The target is a cytoplasmic protein with the sequence: MSNLLNELANAESKTLRPEILEQLKVISGKIVACDPLISRHTPFERTIQPGAYPVIAWWHEEENCIAGAELKLSESRPVRWEMATVPGQNVEELEEGYIFGYPVDTGLGCFADLKAIEKMDELEEKLQSERGEDFISLYDDLIDDLMTEHDDEWCNAVTDEDAGLNVIIFRSGYGDGFYATYWGIDESGKIVSLVTDFQVI

The starting design is a 76-residue minibinder: MVRFPTLERQLLALARELDGTVSFEEDGDPFSPDYRVTFTLSLPASGRSFDVERVRGDIAAPSAVAVVARLREEAR

The predicted pose of the binder on its target:
């Protein structure tokens, strides 16, 4: 079991400090966690209720990096964790210590409703069309400026202002890697959290 | 630069704990799914060494924490 997940399940962490970033707007209930710049926007098989839920960056004080990111679905405390999977992934087929997850090649992870990611793709196409040869990349032409407002550690990218759809983007711990996301389950069996573990601790 | 900084950092921390060193060899294009890095944890006092391989395009892999836990156990 991940040390991060164990600390989050135990009432108070001594090594992790929470930072509330923004609320994530959930419309479809289909949640994507990925590196937002290398696209494979497959949502997790489990869906959640539409709403707005805080995203929390869990900082490791000594390493001074984001050790994990949480979409907090309820105030109830998780007592166990289940690996989040997309269709076709079966955890019972994994060898001991193996994970399913997403690759990070740009040092960034995110949470988003599937509709927000689809709007981000449309926004990228629009920027490319408007700027032509002056367009460099989604990072250079949009995300970098947004990140600057939060010391280059995270940003809130609004992809549809009318619907309030957004993608919340954050640094992935030490950077590039392969990271799993987990559903937190409380004592009554309710899904109360979704956490990406950046394997810092 | 190594494209698996999380695993590298965790192995370096383990090496510090065990009074050893970490080296690596890489093969392939860093942006290709065939890209691989082999890390070697070397323990001079016992003369033992342990190899860990990471392939970029793998769709399932051991976590860096699981790798470190296994190597710590094997080094005992």
């Amino acid at each position: 079991m991940s040390n991060l997940l164990n600390e989050l399940a135990n009432a108070e962490s001594k090594t992790l400090r929470p930072e509330i970033l923004e609320q994530l707007k959930v419309i479809s209930g289909k949640i994507v966690a990925c590196d937002p710049l290398i696209s494979r926007h497959t949502p997790f098989e489990r869906t959640i209720q539409p709403g707005a839920y805080p995203v929390i960056a869990w900082w490791h004080e000594e390493e001074n990096c984001i050790a994990g990111a949480e979409l907090k679905l309820s105030e109830s405390r998780p007592v166990r964790w289940e690996m989040a999977t997309v269709p076709g992934q079966n955890v019972e087929e994994l060898e001991e210590g193996y994970i399913f997850g997403y690759p990070v090649d740009t040092g960034l992870g995110c949470f988003a409703d599937l509709k927000a990611i689809e709007k981000m793709d449309e926004l990228e196409e629009k920027l490319q069309s408007e700027r032509g040869e002056d367009f460099i990349s989604l990072y250079d032409d949009l995300i970098d400026d947004l990140m600057t407002e939060h010391d280059d550690e995270w940003c809130n990218a609004v992809t549809d202002e009318d619907a309030g759809l957004n993608v919340i983007i954050f640094r992935s711990g030490y950077g590039d890697g392969f990271y799993a996301t987990y559903w937190g389950i409380d004592e009554s069996g309710k899904i109360v959290s979704l956490v990406t573990d950046f394997q810092v601790i | 630069m190594v494209r698996f900084p999380t695993l590298e950092r965790q192995l370096l921390a383990l090496a510090r704990e065990l009074d050893g060193t970490v080296s690596f060899e890489e093969d392939g294009d860093p942006f290709s799914p065939d890209y691989r890095v082999t890390f070697t944890l070397s323990l001079p006092a016992s003369g033992r060494s342990f190899d860990v391989e990471r392939v970029r395009g793998d769709i399932a892999a051991p976590s860096a924490v699981a790798v470190v836990a296994r190597l710590r156990e094997e080094a005992r």

The site is made mostly of target loops. One side is formed by Y174, G175, D176, Y179 and the C-terminal residues Q199 to I201, with E63 nearby, and the binder lays its first helix there. The other is the stretch from G97 to F100, which meets the binder loop leading into helix 2. The binder's R3 and R56 reach toward the target's D105.

All structures and binding outcomes here are predictions from modelled complexes, not measurements. Each design is compared with the parent, the best design up to that point.

## Design 1: Q10M

Carrying Q10M, the binder is predicted to bind far worse than the parent. Q10, on helix 1, hydrogen bonds to the backbone of the target's Q199 and V200. Methionine has similar reach but no amide to make those bonds, and the model no longer places the binder reliably. This suggests that Q10 is a polar anchor.

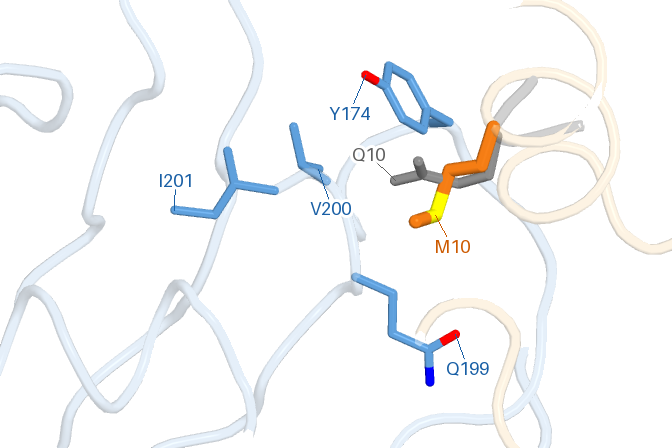
Q10M overlaid on the parent's pose near target Y174 and Q199 to I201, with the old side chain gray, the new one orange and target residues blue. Dashes in these pictures mark polar contacts in a single prediction; the text follows the consensus of the predictions, so the two can differ.

## Design 2: R56Y and A61Y

According to the prediction, R56Y and A61Y together make the binder worse at holding the target. Both lie in the loop before helix 2. Y56 only grazes the target's D105, where arginine forms a salt bridge, while Y61 keeps alanine's backbone bond to I99 and its contact with F178. Elsewhere, binder F4 gains contact with G177, and R3 loses its bridge to D176. Either mutation could be responsible.

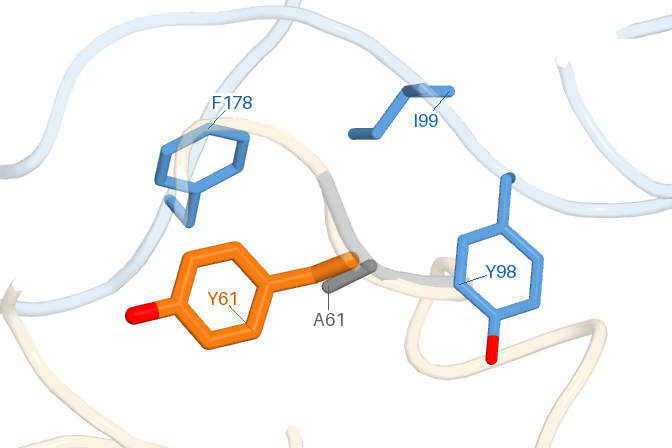
A61Y beside target Y98, I99 and F178.

## Design 3: R9H

If we introduce R9H, we see tighter predicted binding. On helix 1, R9 pairs with the target's E63 and rests against Y174. Histidine gives up the salt bridge but both packs against Y174 and hydrogen bonds to it, so a compact polar ring seems to suit this tyrosine. Binder A64 also settles against Q199, while R3 lets go of D176. R9H is carried forward.

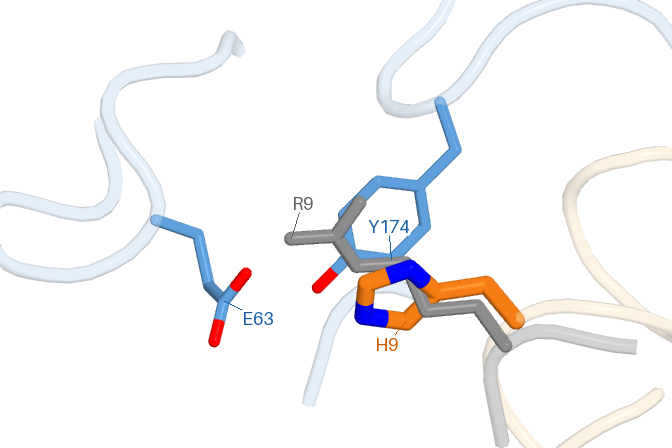
R9H with target E63 and Y174.

## Design 4: H9F

With H9F, the binder's predicted binding falls below the parent's. Phenylalanine still lies against the target's Y174, but its ring has no nitrogen and the hydrogen bond goes. Aromatic contact alone is apparently not enough, and histidine stays.

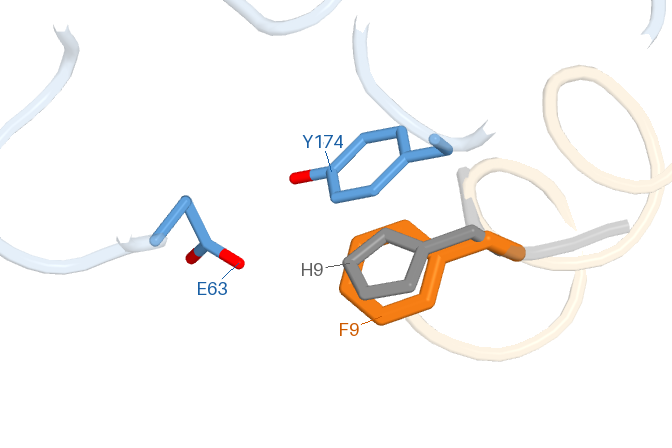
H9F with target E63 and Y174.

## Design 5: T6W

The prediction is that T6W makes the binder much worse at holding the target. T6, early in helix 1, hydrogen bonds to the target's Y179 and nestles against Y179 and Q199. With tryptophan, no dependable binding pose emerges. The indole is probably too large for this recess, and it also removes threonine's hydroxyl.

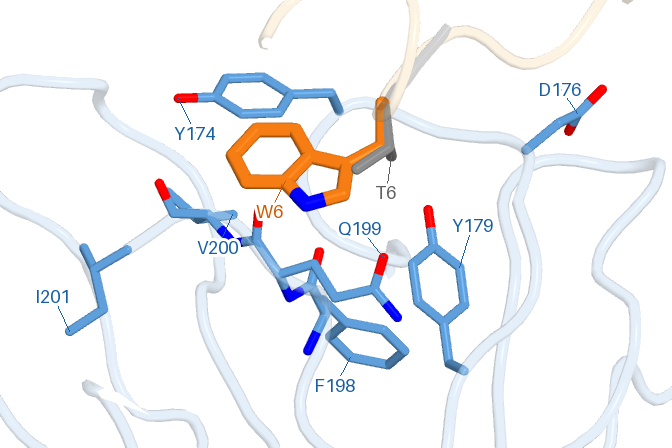
T6W overlaid on the parent's pose among target Y174, D176, Y179 and F198 to I201.

## Design 6: A64L

Introduce A64L, and we see much looser predicted binding. A64, at the start of helix 2, touches the target's Q199 and hydrogen bonds to it through the backbone. Leucine keeps both interactions, and the binder even gains contacts from R3 to D176 and from P5 to Y174. The contacts do not explain the loss, though crowding is a possibility.

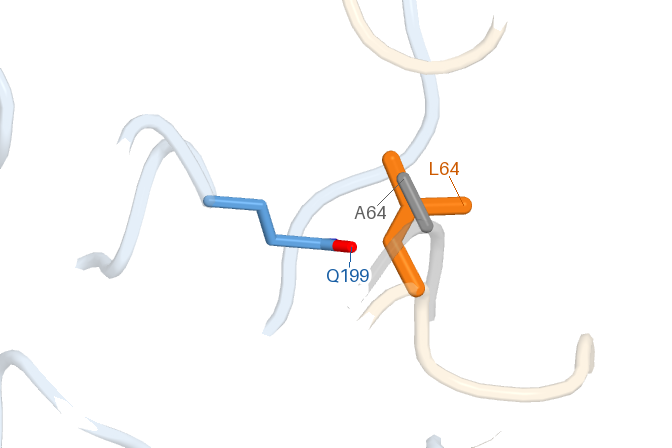
A64L against target Q199.

## Design 7: T6V

Carrying T6V, the binder is severely impaired in predicted binding, and its placement becomes uncertain. Valine has nearly the shape of threonine, with a methyl replacing the hydroxyl, so bulk is an unlikely cause. Taken with T6W, this points to the hydrogen bond to the target's Y179 as a key part of the interface.

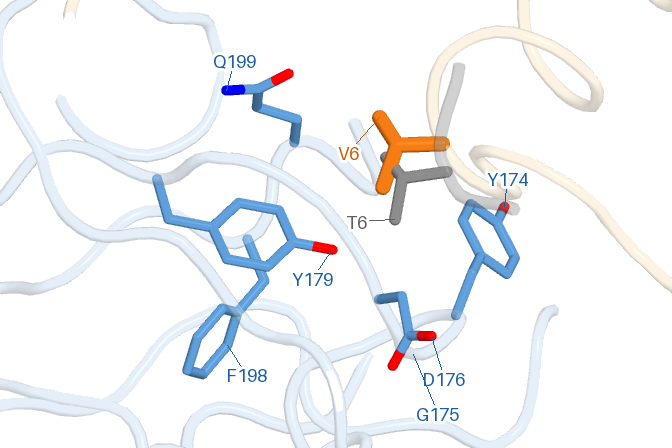
T6V among target Y174 to D176, Y179, F198 and Q199.

## Design 8: P5T and A13R

According to the prediction, P5T and A13R together make the binder better at holding the target. Both are on helix 1. P5 sits on the target's G175 and D176, whereas T5 sits on Y174 and G175. A13 has no lasting contact, but R13 forms a salt bridge with E63 and hydrogen bonds to Y174 and the V200 backbone.

Binder T6 gains a backbone bond to D176, perhaps because removing proline lets the helix start adjust. Binder D58 engages the target's R40, while the contacts from R56 to D105 and from A64 to Q199 drop out. This design cannot divide the credit, and both mutations are kept.

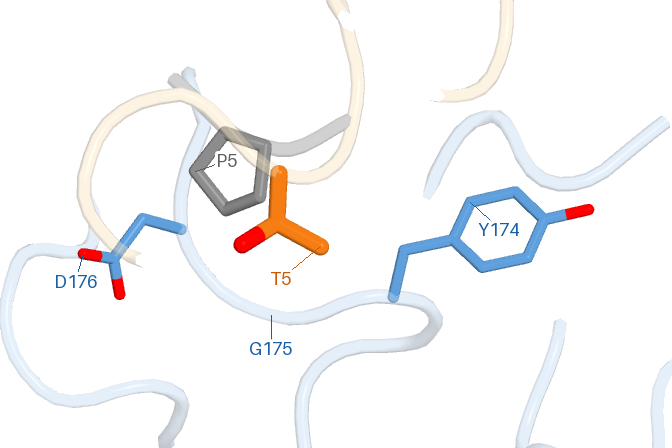
P5T beside target Y174, G175 and D176.

## Design 9: P62L

If we introduce P62L, predicted binding weakens sharply. P62, in the loop before helix 2, rests on the target's Y98. Leucine touches G97 as well, and binder R70 reaches the E96 backbone, but D58 loses R40. Proline's rigidity may matter more than extra contact, since its neighbours A61 and S63 bond backbone to backbone with the target.

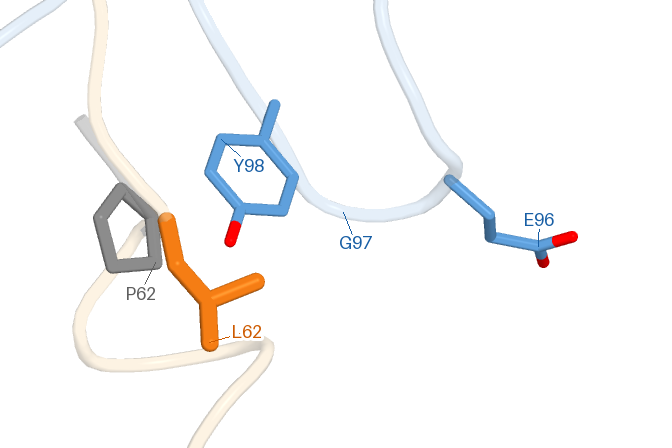
P62L beside target E96, G97 and Y98.

## Design 10: A61I

Carrying A61I, the binder is predicted to bind less well than the parent. Isoleucine preserves the backbone bond to the target's I99 and the packing on F178. Along the loop, however, binder D58 loses R40 and I59 loses its backbone bond to G101. The branched side chain may shift the loop without adding anything useful.

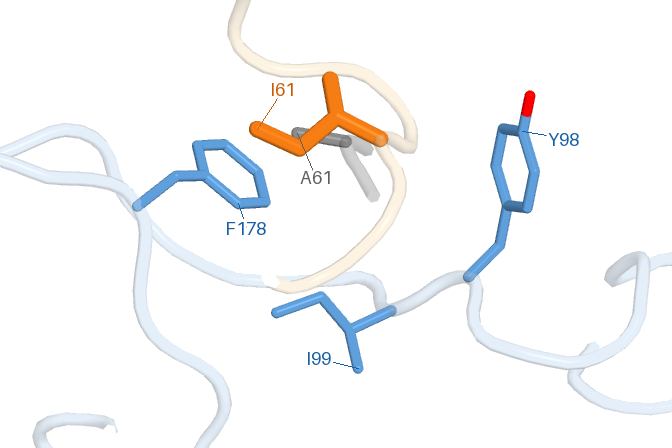
A61I beside target Y98, I99 and F178.

## Design 11: A60L

According to the prediction, A60L leaves the binder no better or worse at holding the target. Alanine at this loop position touches the target's F100, and leucine extends to Y98 too, while binder D58 loses a backbone hydrogen bond to R40. There seems to be room here but little reward for filling it, so the parent is unchanged.

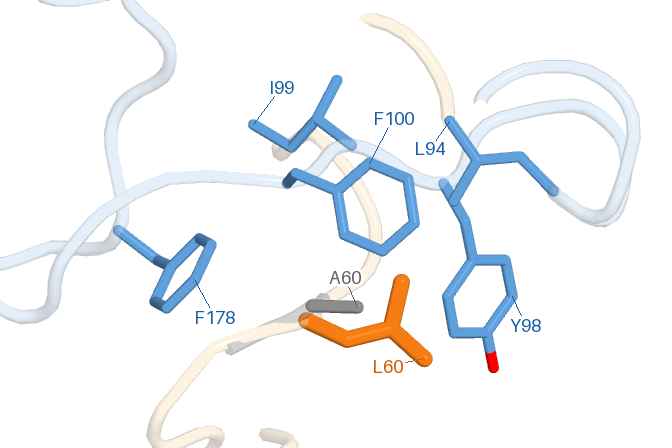
A60L among target L94, Y98 to F100 and F178.

## Design 12: V55W

With V55W, we see tighter predicted binding. V55, on strand 3, only brushes the target's Y98, and tryptophan has no persistent target contact at all. The changes lie elsewhere: binder R3 bridges to D105, T5 bonds to the D176 backbone and T6 packs against Y174, while D58 and I59 release R40 and G101. Tryptophan may act indirectly, through the binder's own packing, but the contacts leave that open. V55W joins the parent.

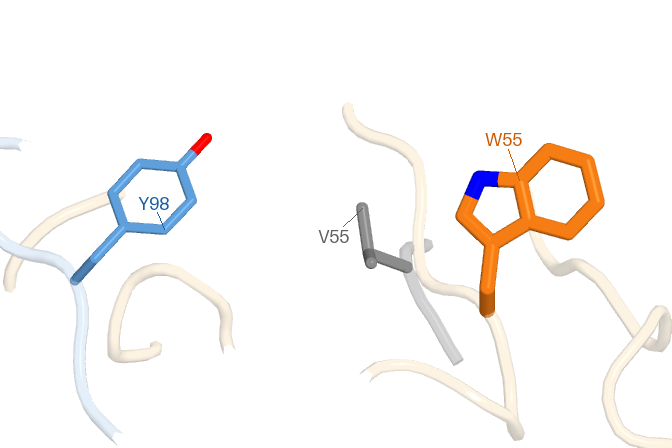
V55W near target Y98.

## Design 13: R56Q

Carrying R56Q, the binder is impaired in predicted binding. In the current parent, R56 again forms its salt bridge with the target's D105, and the shorter, neutral glutamine finds no stable partner. Binder R3 switches from D105 to D176, and T5 and T6 lose their newest contacts, despite added packing by I59 and S63. As with the design containing R56Y, losing the positive charge is a plausible cause.

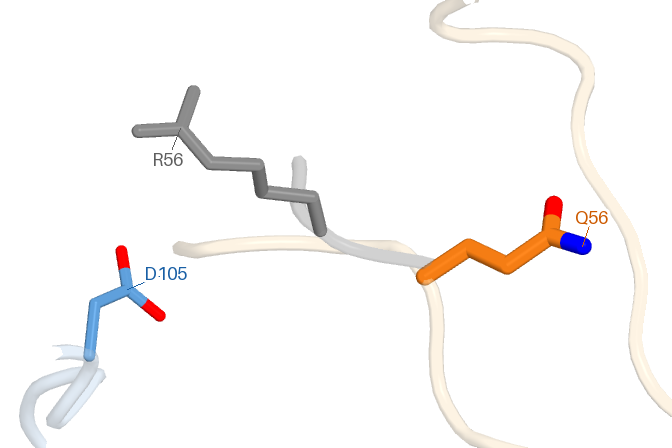
R56Q near target D105.

## Design 14: R13A

The prediction has R13A making the binder neither better nor worse at holding the target. Alanine gives up arginine's salt bridge to the target's E63 and its hydrogen bonds to Y174 and V200. These look persuasive but seem to add little, perhaps because ordering and desolvating a long side chain offsets them. That hints that P5T drove the gain in design 8, although V55W has since changed the background. The parent keeps R13.

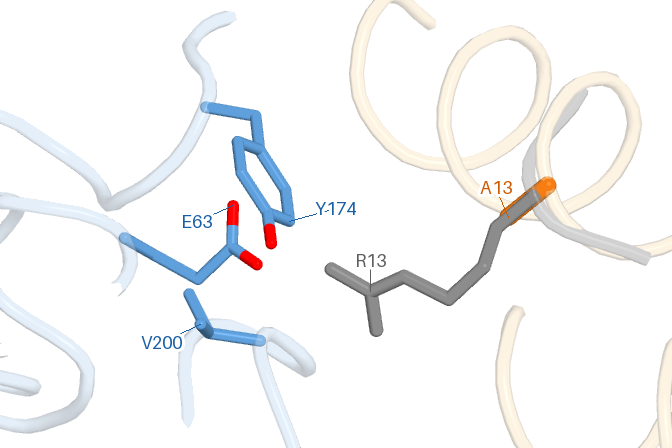
R13A with target E63, Y174 and V200.

## Design 15: H9L

If we introduce H9L, we see looser predicted binding. Leucine packs on the target's Y174, as histidine does. Binder R13 moves against Y174 and loses its bond to V200, while T6 loses contact with Y174 and A64 with Q199. H9 shows no hydrogen bond in this parent, so its advantage over leucine and phenylalanine may lie in its size and polarity more generally.

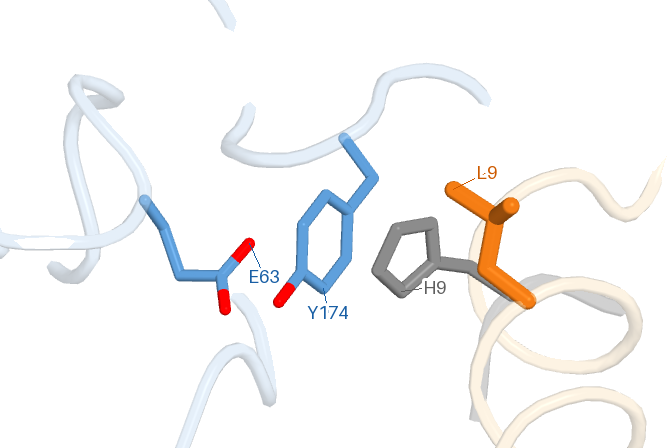
H9L with target E63 and Y174.

## Design 16: A64I

With A64I, the binder is predicted to bind more weakly than the parent. Like leucine, isoleucine retains the backbone bond and packing with the target's Q199. Binder S63, though, loses contact with Q199, and R3 loses its bridge to D105. Both larger residues fare worse, suggesting that helix 2 needs to approach closely here.

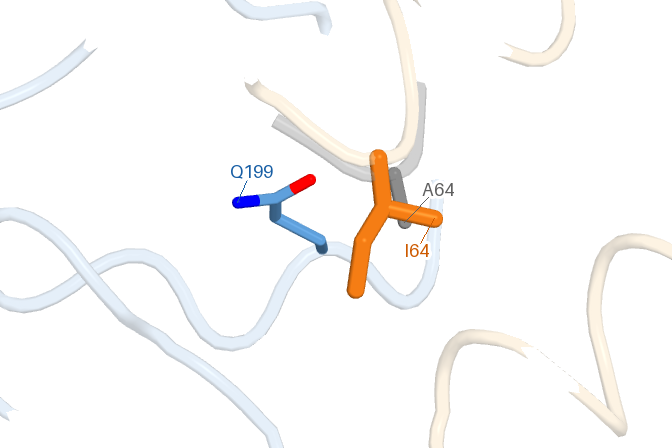
A64I against target Q199.

## Design 17: R3K

According to the prediction, R3K makes no real difference to how well the binder holds the target. R3, in the N-terminal loop, packs against the target's D105 and forms a salt bridge with it, whereas lysine only skims D105 and D176. That bridge seems dispensable, at least while the positive charge remains. The parent keeps R3.

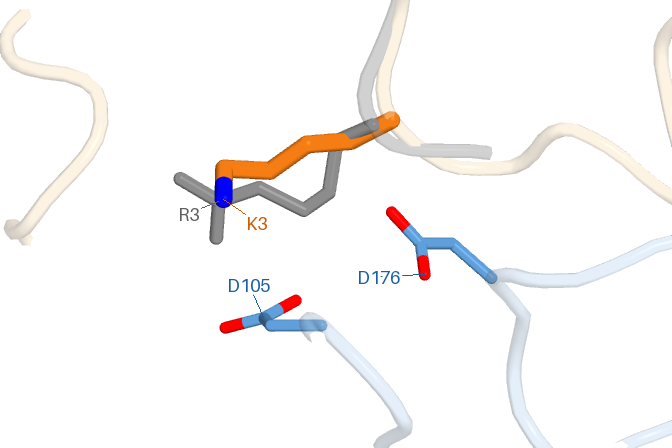
R3K near target D105 and D176.

## The final design

The best overall is design 12, carrying P5T, R9H, A13R and V55W. Its interface is modelled with confidence, and it is predicted to bind far better than the starting design.

Its sequence is: MVRFTTLEHQLLRLARELDGTVSFEEDGDPFSPDYRVTFTLSLPASGRSFDVERWRGDIAAPSAVAVVARLREEAR

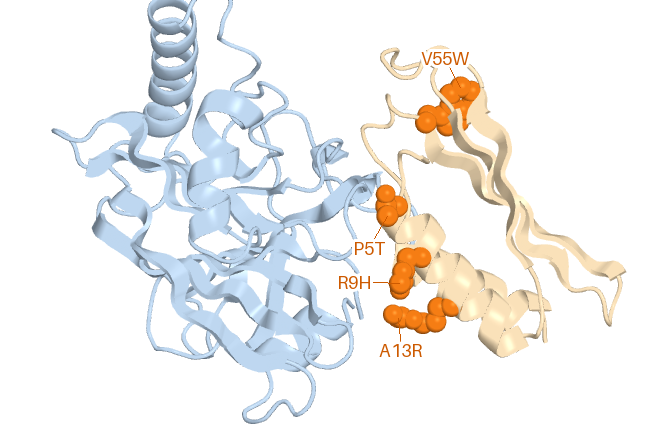
The final complex, with the target pale blue, the binder pale orange and side chains that differ from the start as orange spheres.

## What this target wants

On helix 1, the predictions favor precise polar contacts: threonine at binder position 6 for the target's Y179, glutamine at 10 for the Q199 and V200 backbone, and histidine at 9 against Y174. Every hydrophobic replacement tried at these positions lowers predicted binding. Threonine at 5 is probably helpful, while arginine at 13 appears optional.

Around the start of helix 2, the predictions favor a compact segment that pairs its backbone with the target's G97 and I99, with alanine at 61, proline at 62 and alanine at 64. Larger hydrophobic residues are best avoided at those positions, although 60 tolerates leucine. Arginine at 56 is preferred opposite D105, position 3 accepts arginine or lysine, and tryptophan at 55 is predicted to help without steadily touching the target.